# A nanobody against the toxin RelE

The nanobody covers a surface of the bacterial addiction module toxin RelE where a sheet meets a helix. One RelE strand runs from Glu4 to Asp8, with Ile67, Lys70, Val71, Val72 and Leu74 nearby, and the helix that follows it presents Arg9, Leu12, Trp15 and Gln16.

Target sequence: MTYELAFDRRALKEWQKLGHTIREQFKKKLAERLENPRVPAARLHGHADRYKIKLRASGYRLVYQVIDEKVVLLVIAVGRRESSEVYQIADLR

Starting nanobody: QLQLVESGGGLVQAGGSLRLSCTASGFTGDMGWFRQGPGKEREFVASITGDLGYAYYADSVKGRFTISRDNAKNTLYLQMNSLKSEDTAVYYCAASLNEDYYYSGSRRGYNYWGKGTRVTVSS

All structures and outcomes here are computed rather than measured, with effects on binding inferred from how well each predicted interface rates. Numbering is sequential along each chain and follows no antibody scheme. Each design is compared with the running best, initially the starting nanobody.

## Around RelE's Arg9 and Lys13

E99Y/Y101E replaces binder Glu99 and Tyr101. Both hydrogen-bond through their backbones to RelE's Arg9, and the tyrosine also rests against its Leu74. Is the effect on affinity positive, negative or null?

Strongly negative, by prediction. The model cannot place this design reliably, so there are no new contacts to read. Putting a charge beside a leucine may be costly, but either replacement could be responsible.

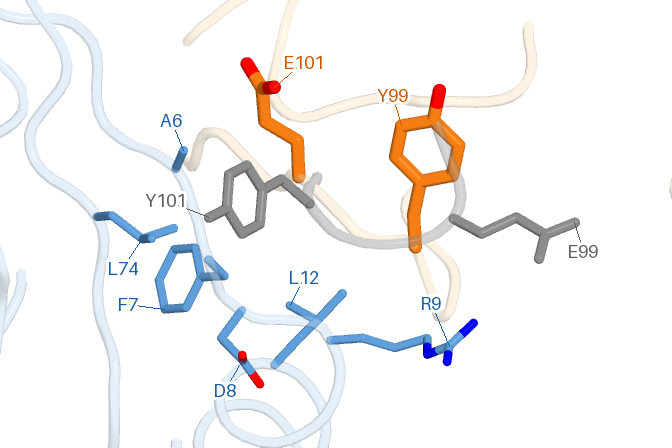
Y101E and E99Y near RelE's Arg9 and Leu74, with old side chains in gray, new ones in orange and target residues in blue. In every panel, a dashed line is a polar contact in that particular model; the text goes by what most predictions agree on, which may be fewer bonds.

D51E/L52M changes binder Asp51, which grazes RelE's Arg9 and Lys13, and binder Leu52, which lies against that lysine. What is the call: keep, cut or indifferent?

Indifferent; predicted binding is flat, and the starting design stays. Glu51 forms a salt bridge with RelE's Lys13, while Met52 finds no lasting contact, so a gain may be cancelling a loss.

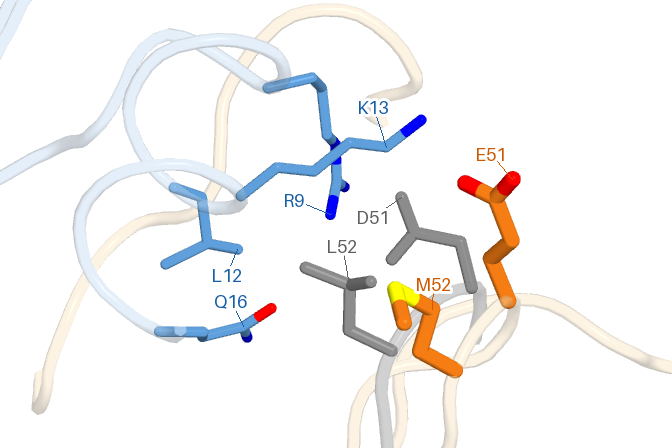
L52M and D51E beside RelE's Arg9, Leu12, Lys13 and Gln16.

## Along the strand

Binder Ser104 pairs backbone to backbone with RelE's Leu5 and also packs against it. Is S104M better, worse or the same as the running best?

Far better in the prediction, and it becomes the running best. Met104 keeps the pairing and reaches RelE's Leu5, Phe7 and Trp15. Binder Tyr54 also gains contact with Trp15, although binder Asp100 loses its backbone bond to RelE's Arg9. The flexible, nonpolar methionine probably fits a hydrophobic patch that serine is too small to fill.

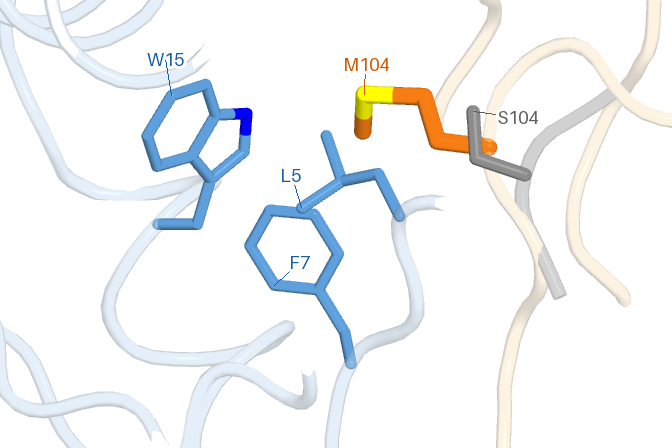
S104M with RelE's Leu5, Phe7 and Trp15.

Binder Tyr101 touches RelE's Ala6 and Leu74 and bonds through its backbone to Arg9, while binder Arg107 has no regular partner. Should Y101W/R107S be considered a gain-of-binding design?

Yes, it is predicted to gain binding, and both replacements carry forward. Trp101 retains the old contacts and adds RelE's Ile67, Lys70 and Val72; Ser107 remains without a partner. The broader ring may help, but so may removing the arginine, and this design cannot separate the two.

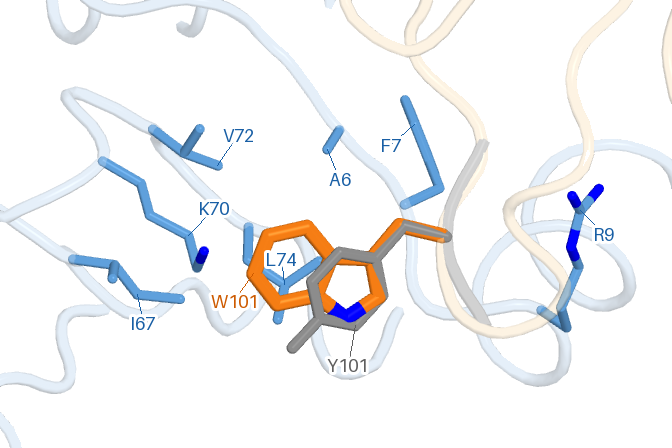
Y101W among RelE's Ala6, Ile67, Lys70, Val72 and Leu74.

Binder Tyr103 lies against RelE's Ala6. Would you rate Y103L positive, negative or null for affinity?

Negative, with a large predicted loss. Leu103 still touches Ala6, but binder Trp101 loses RelE's Val72 and binder Met104 loses its Trp15. The tyrosine may help hold the surrounding loop in position.

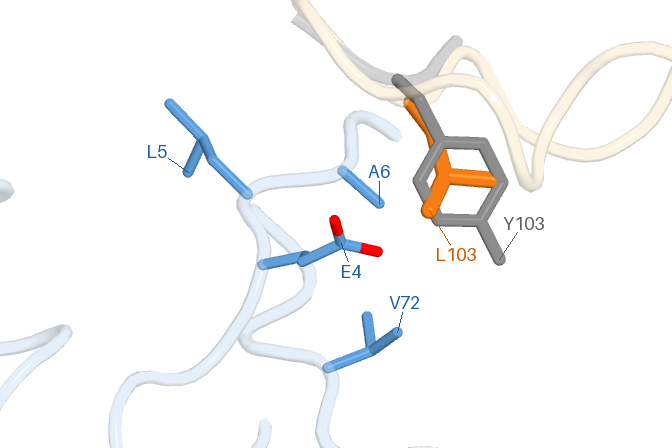
Y103L near RelE's Glu4, Leu5, Ala6 and Val72.

E99D/W101Y alters two binder residues whose backbones bond to RelE's Arg9. Trp101 also spans the target's Ala6, Ile67, Lys70, Val72 and Leu74. Keep, cut or indifferent?

Indifferent; modelled binding hardly moves, and the running best stands. Both backbone bonds survive, though Tyr101 packs only against Leu74. Unless Asp99 compensates, tryptophan's wider reach matters less than it appears to.

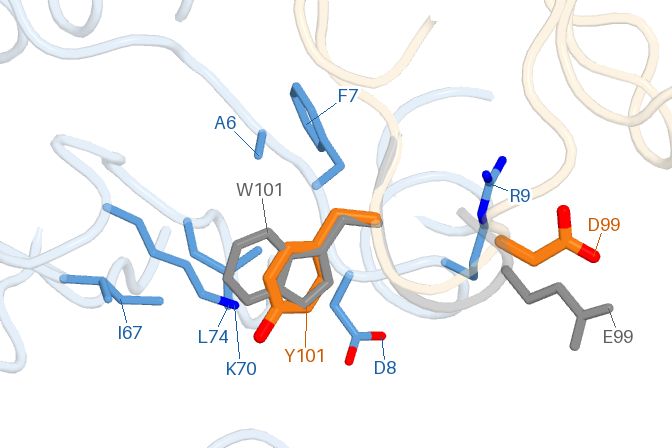
W101Y and E99D with RelE's Ala6, Arg9, Ile67, Lys70 and Leu74.

Binder Met104 pairs with the backbone of RelE's Leu5 and nestles against its Leu5, Phe7 and Trp15. Does M104S bind better, worse or the same?

Far worse, the model says. Ser104 retains the pairing and touches Leu5 and Phe7, but both it and binder Tyr54 lose Trp15. New contacts between binder Tyr56 and RelE's Gln16 do not make up the difference. Backbone pairing alone seems a poor substitute for filling the patch.

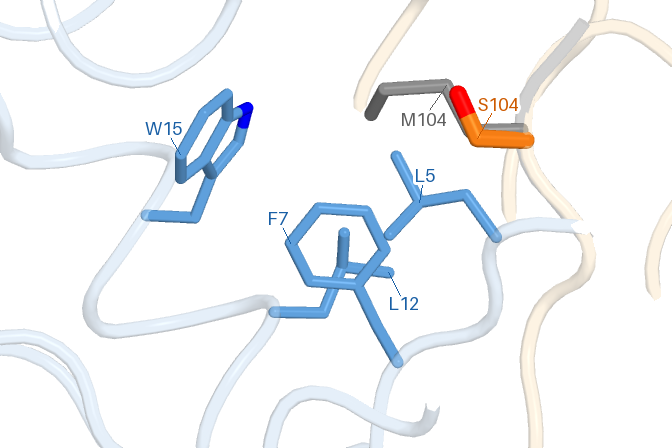
M104S beside RelE's Leu5, Phe7, Leu12 and Trp15.

Binder Tyr102 pairs with the backbone of RelE's Phe7 and leans on its Phe7 and Leu12. Does Y102D count as a gain of binding?

No, it loses heavily in the prediction, and no dependable bound arrangement emerges. A short, charged side chain is probably ill suited to these nonpolar neighbors.

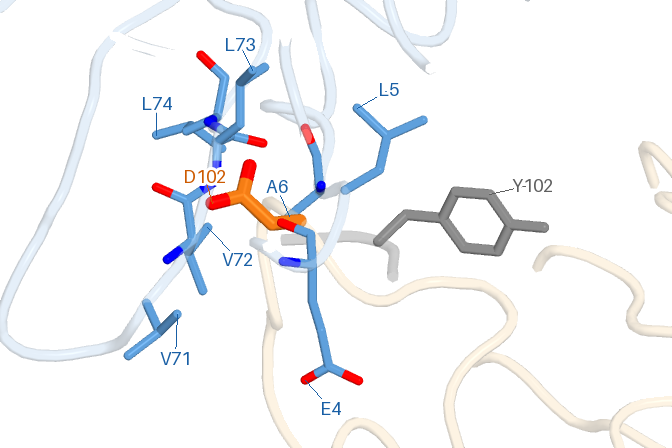
Y102D laid onto the earlier design's pose, with RelE's Glu4 to Ala6 and Val71 to Leu74.

Y102M puts methionine in place of that same binder ring beside RelE's Phe7 and Leu12. Positive, negative or null?

Strongly negative for computed affinity. Met102 preserves the backbone pairing and the Leu12 contact but no longer packs against Phe7. Binder Trp101 and Met104 also lose RelE's Val72 and Trp15, respectively. The position appears to need an aromatic shape as well as hydrophobicity.

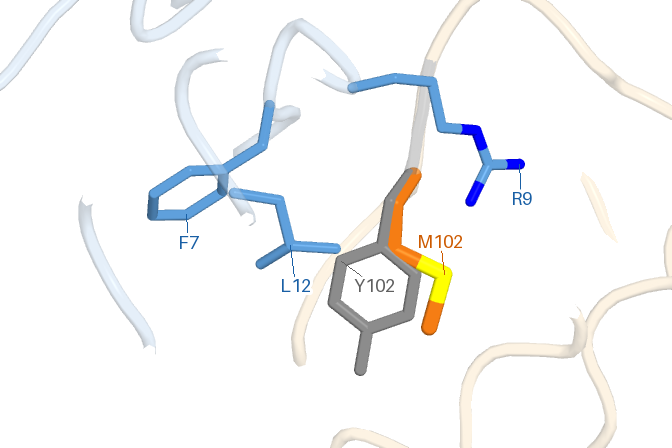
Y102M with RelE's Phe7, Arg9 and Leu12.

Binder Asn98 bonds through its backbone to RelE's Arg9, and binder Ser106 only brushes RelE's Glu4. What is the call on N98D/S106G: keep, cut or indifferent?

Keep; predicted binding improves, making this the running best. The replaced positions touch what they did before, but backbone bonds appear from binder Gly53, Asp100 and Ser107 to RelE's Gln16, Arg9 and Glu4, respectively. Some packing against the target's Phe7, Lys13 and Val72 is lost. Aspartate may complement the nearby arginine, or glycine may let the loop settle; neither is tested alone.

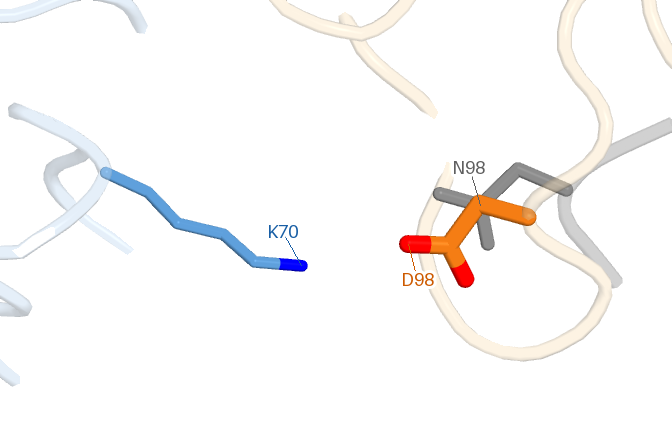
N98D, with RelE's Lys70 drawn.

## The helix face and the adjoining strand

Binder Tyr54 covers RelE's Leu12, Trp15 and Gln16 and hydrogen-bonds to Trp15, while binder Gly106 skims RelE's Glu4. Is Y54I/G106K better, worse or the same as the running best?

Far worse, as modelled. Ile54 holds only Gln16, and Lys106 scarcely engages Glu4 despite its opposite charge. The backbone bonds from binder Gly53 and Ser107 disappear too. Losing the ring is a plausible cause, though the lysine may share the blame.

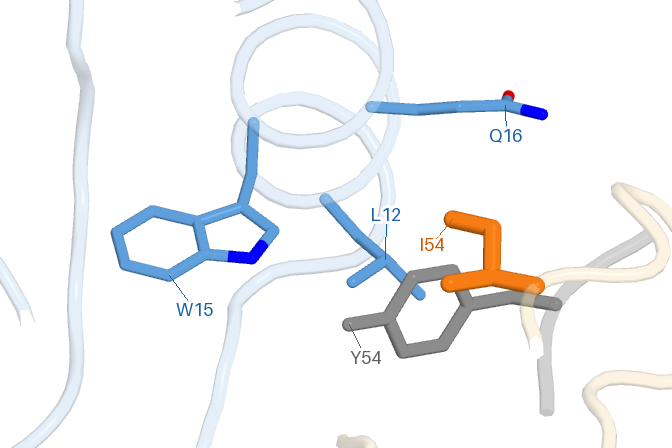
Y54I against RelE's Leu12, Trp15 and Gln16.

Binder Asp30 forms a salt bridge with RelE's Arg9, and binder Thr49 lightly touches the target's Arg9 and Leu12. Should D30Q/T49W be considered a gain of binding?

No, predicted binding falls sharply. Trp49 packs against both target residues, but Gln30 makes no stable contact and binder Tyr54 loses RelE's Trp15. The missing salt bridge, crowding by the new ring, or both could explain the fall.

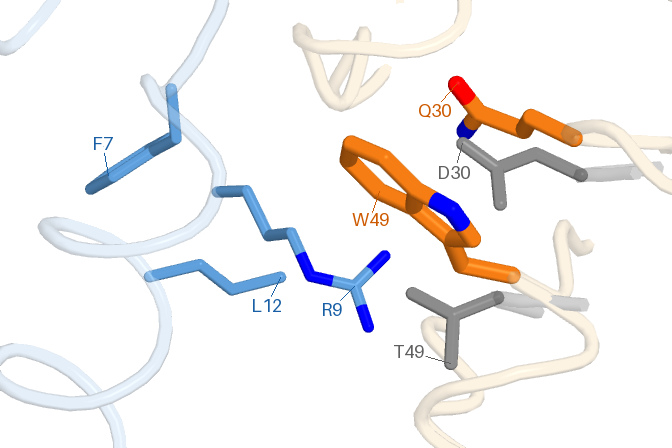
T49W and D30Q near RelE's Phe7, Arg9 and Leu12.

Binder Tyr102 pairs with RelE's Phe7 and touches its Leu12, while binder Tyr103 covers its Ala6. How does Y102S/Y103V rate: positive, negative or null?

Negative by a wide margin in the prediction, with no trustworthy placement of the nanobody. This agrees with the losses seen when each tyrosine is replaced separately.

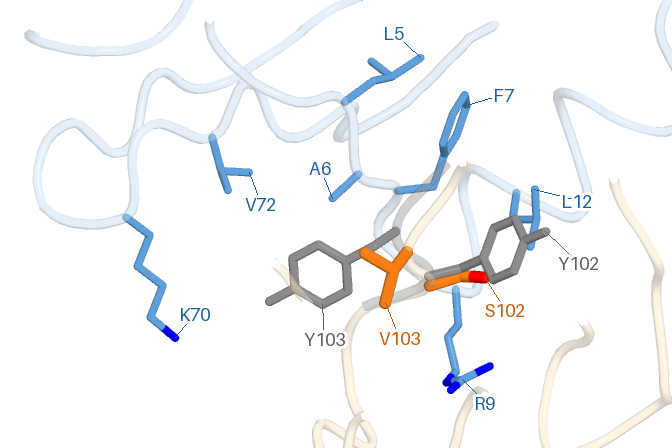
Y102S and Y103V with RelE's Leu5, Ala6, Phe7 and Leu12.

Y54F/M104F changes binder Tyr54, which packs along the helix and hydrogen-bonds to RelE's Trp15, and binder Met104, which sits on RelE's Leu5 and Phe7. Keep, cut or indifferent?

Cut; binding is expected to worsen greatly. Phe54 keeps the packing without the hydrogen bond, and Phe104 keeps methionine's contacts while adding RelE's Leu12. The contacts hardly explain so large a loss. A rigid ring may fit position 104 poorly, or the missing hydroxyl may matter.

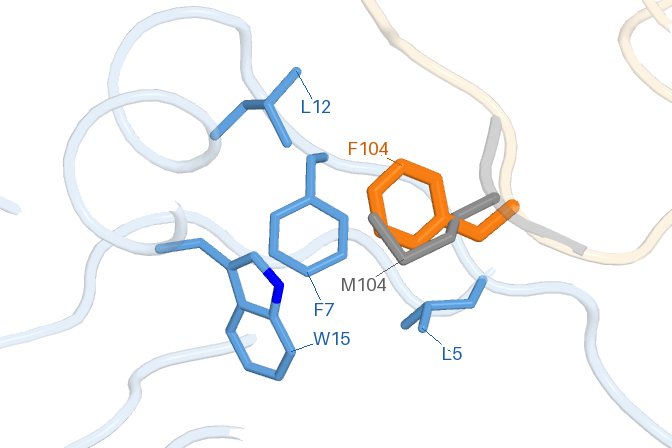
M104F among RelE's Leu5, Phe7, Leu12 and Trp15.

Y54L replaces only the binder tyrosine lying across RelE's Leu12, Trp15 and Gln16. Is this design better, worse or the same?

Worse, by prediction. Leu54 reaches Leu12 and Gln16 but misses Trp15, and binder Gly53 loses its bond to Gln16. An aromatic ring seems better able to span this face of the helix.

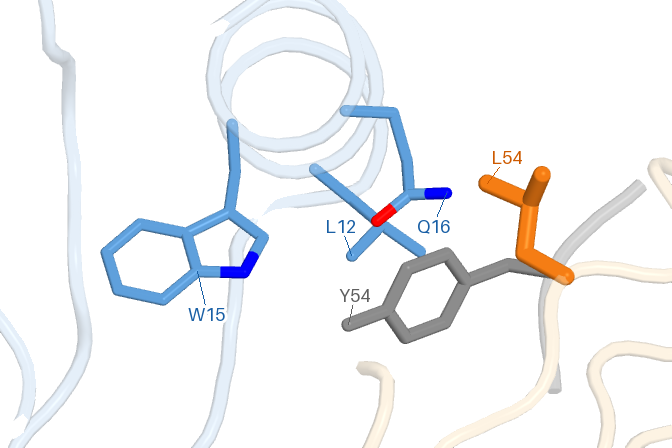
Y54L beside RelE's Leu12, Trp15 and Gln16.

## The edges, at RelE's Glu4 and Gln16

Binder Glu99 bonds through its backbone to RelE's Arg9. Binder Arg108 hydrogen-bonds to RelE's Thr2, Glu4 and Val71 and packs against the latter two. Is E99R/R108L a gain-of-binding design?

No, predicted binding is neutral, and neither replacement is retained. Arg99 keeps the backbone bond, while Leu108 keeps only the backbone bond and packing with Glu4. Both positions may contribute mainly through their backbones.

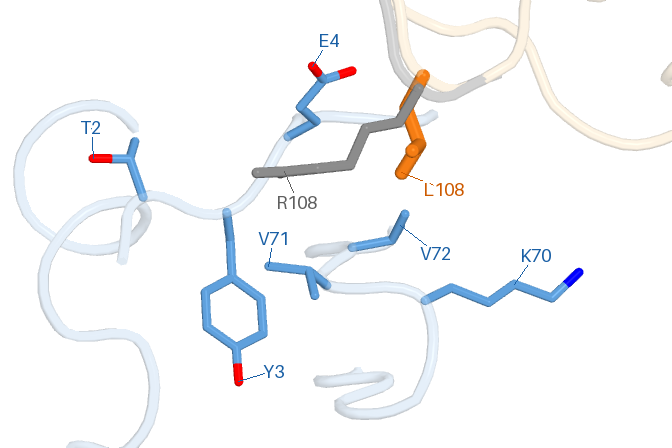
R108L near RelE's Thr2, Glu4, Lys70 and Val71.

E99A/G106Y replaces binder Glu99, with its backbone bond to RelE's Arg9, and binder Gly106, in faint contact with RelE's Glu4. Positive, negative or null for affinity?

Negative, according to the model. Ala99 keeps its bond, and Tyr106 packs against RelE's Glu4 and Val72 and bonds to the backbone of its Lys70. However, binder Met104 loses its pairing with RelE's Leu5, and binder Trp101 and Tyr103 come off its Ala6. The bulky tyrosine may win its contacts by levering the loop off the strand.

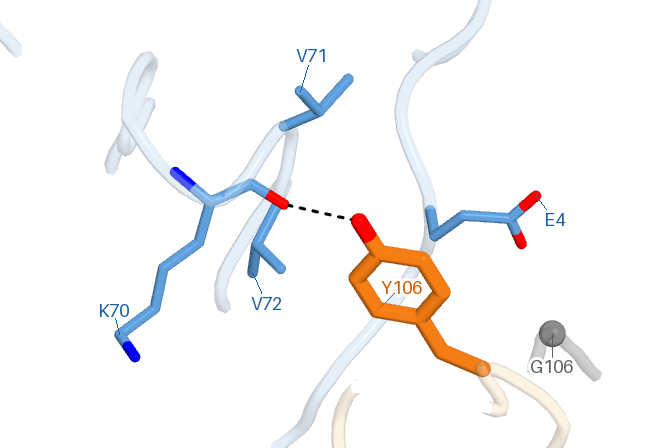
G106Y with RelE's Glu4, Lys70, Val71 and Val72.

Binder Gly53 bonds through its backbone to RelE's Gln16, and binder Tyr54 covers the helix with a hydrogen bond to RelE's Trp15. What is the call on G53D/Y54F: keep, cut or indifferent?

Indifferent; computed binding is flat, so the running best stays. Asp53 adds a salt bridge to RelE's Lys13 and another bond to Gln16, while Phe54 packs as before without the hydrogen bond. Either the hydroxyl is dispensable or the aspartate offsets its loss. The first reading would point to Phe104 as the trouble in Y54F/M104F.

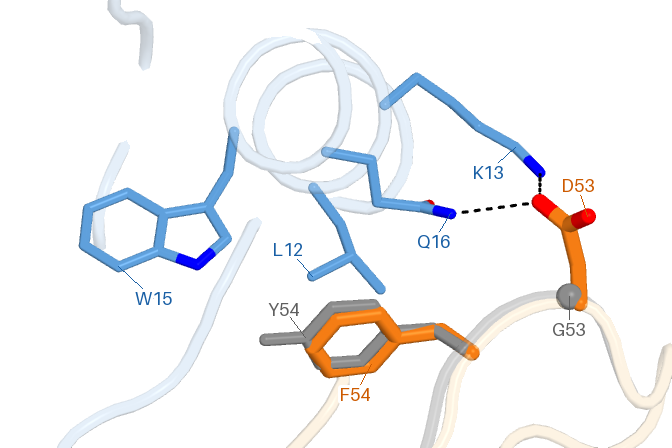
Y54F and G53D beside RelE's Leu12, Lys13, Trp15 and Gln16.

## The whole interface

The best design overall carries N98D/Y101W/M104 in place of the original residues at those positions, together with S106G/R107S. It is predicted to bind far better than the start, with a confidently modelled interface.

Final nanobody: QLQLVESGGGLVQAGGSLRLSCTASGFTGDMGWFRQGPGKEREFVASITGDLGYAYYADSVKGRFTISRDNAKNTLYLQMNSLKSEDTAVYYCAASLDEDWYYMGGSRGYNYWGKGTRVTVSS

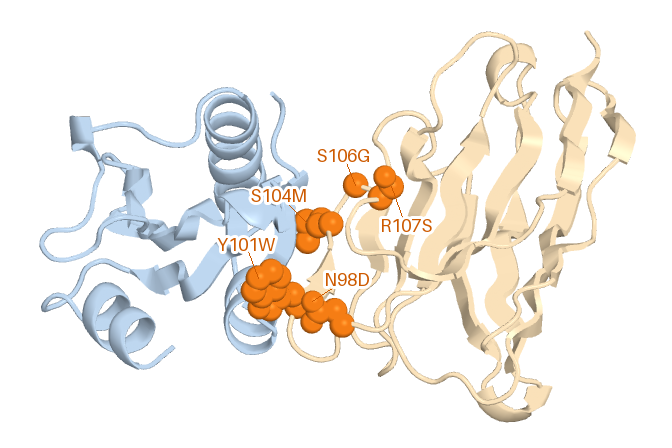
The whole final complex, with RelE in pale blue, the nanobody in pale orange and side chains that differ from the start as orange spheres.

The predictions favor a binder loop that pairs with RelE's strand, joining the backbones of binder positions 102 and 104 to the target's Phe7 and Leu5. On that loop they favor tyrosines at 102 and 103, a flexible hydrophobic methionine at 104, and tryptophan or tyrosine at 101. Along the helix, they favor an aromatic ring at binder position 54 that reaches RelE's Trp15, with backbone bonds from binder positions 98 to 101, and probably the Asp30 salt bridge, holding RelE's Arg9. Binder Asp98 and Gly106 are favored as a pair, while positions 99 and 108 appear tolerant.

The predictions disfavor small, charged or aliphatic substitutes for the binder's central rings, serine at 104, and probably bulky rings at 49, 104 or 106. Extra contacts at the edge are not expected to pay if they cost the strand pairing or the packing against RelE's Phe7, Leu12 and Trp15.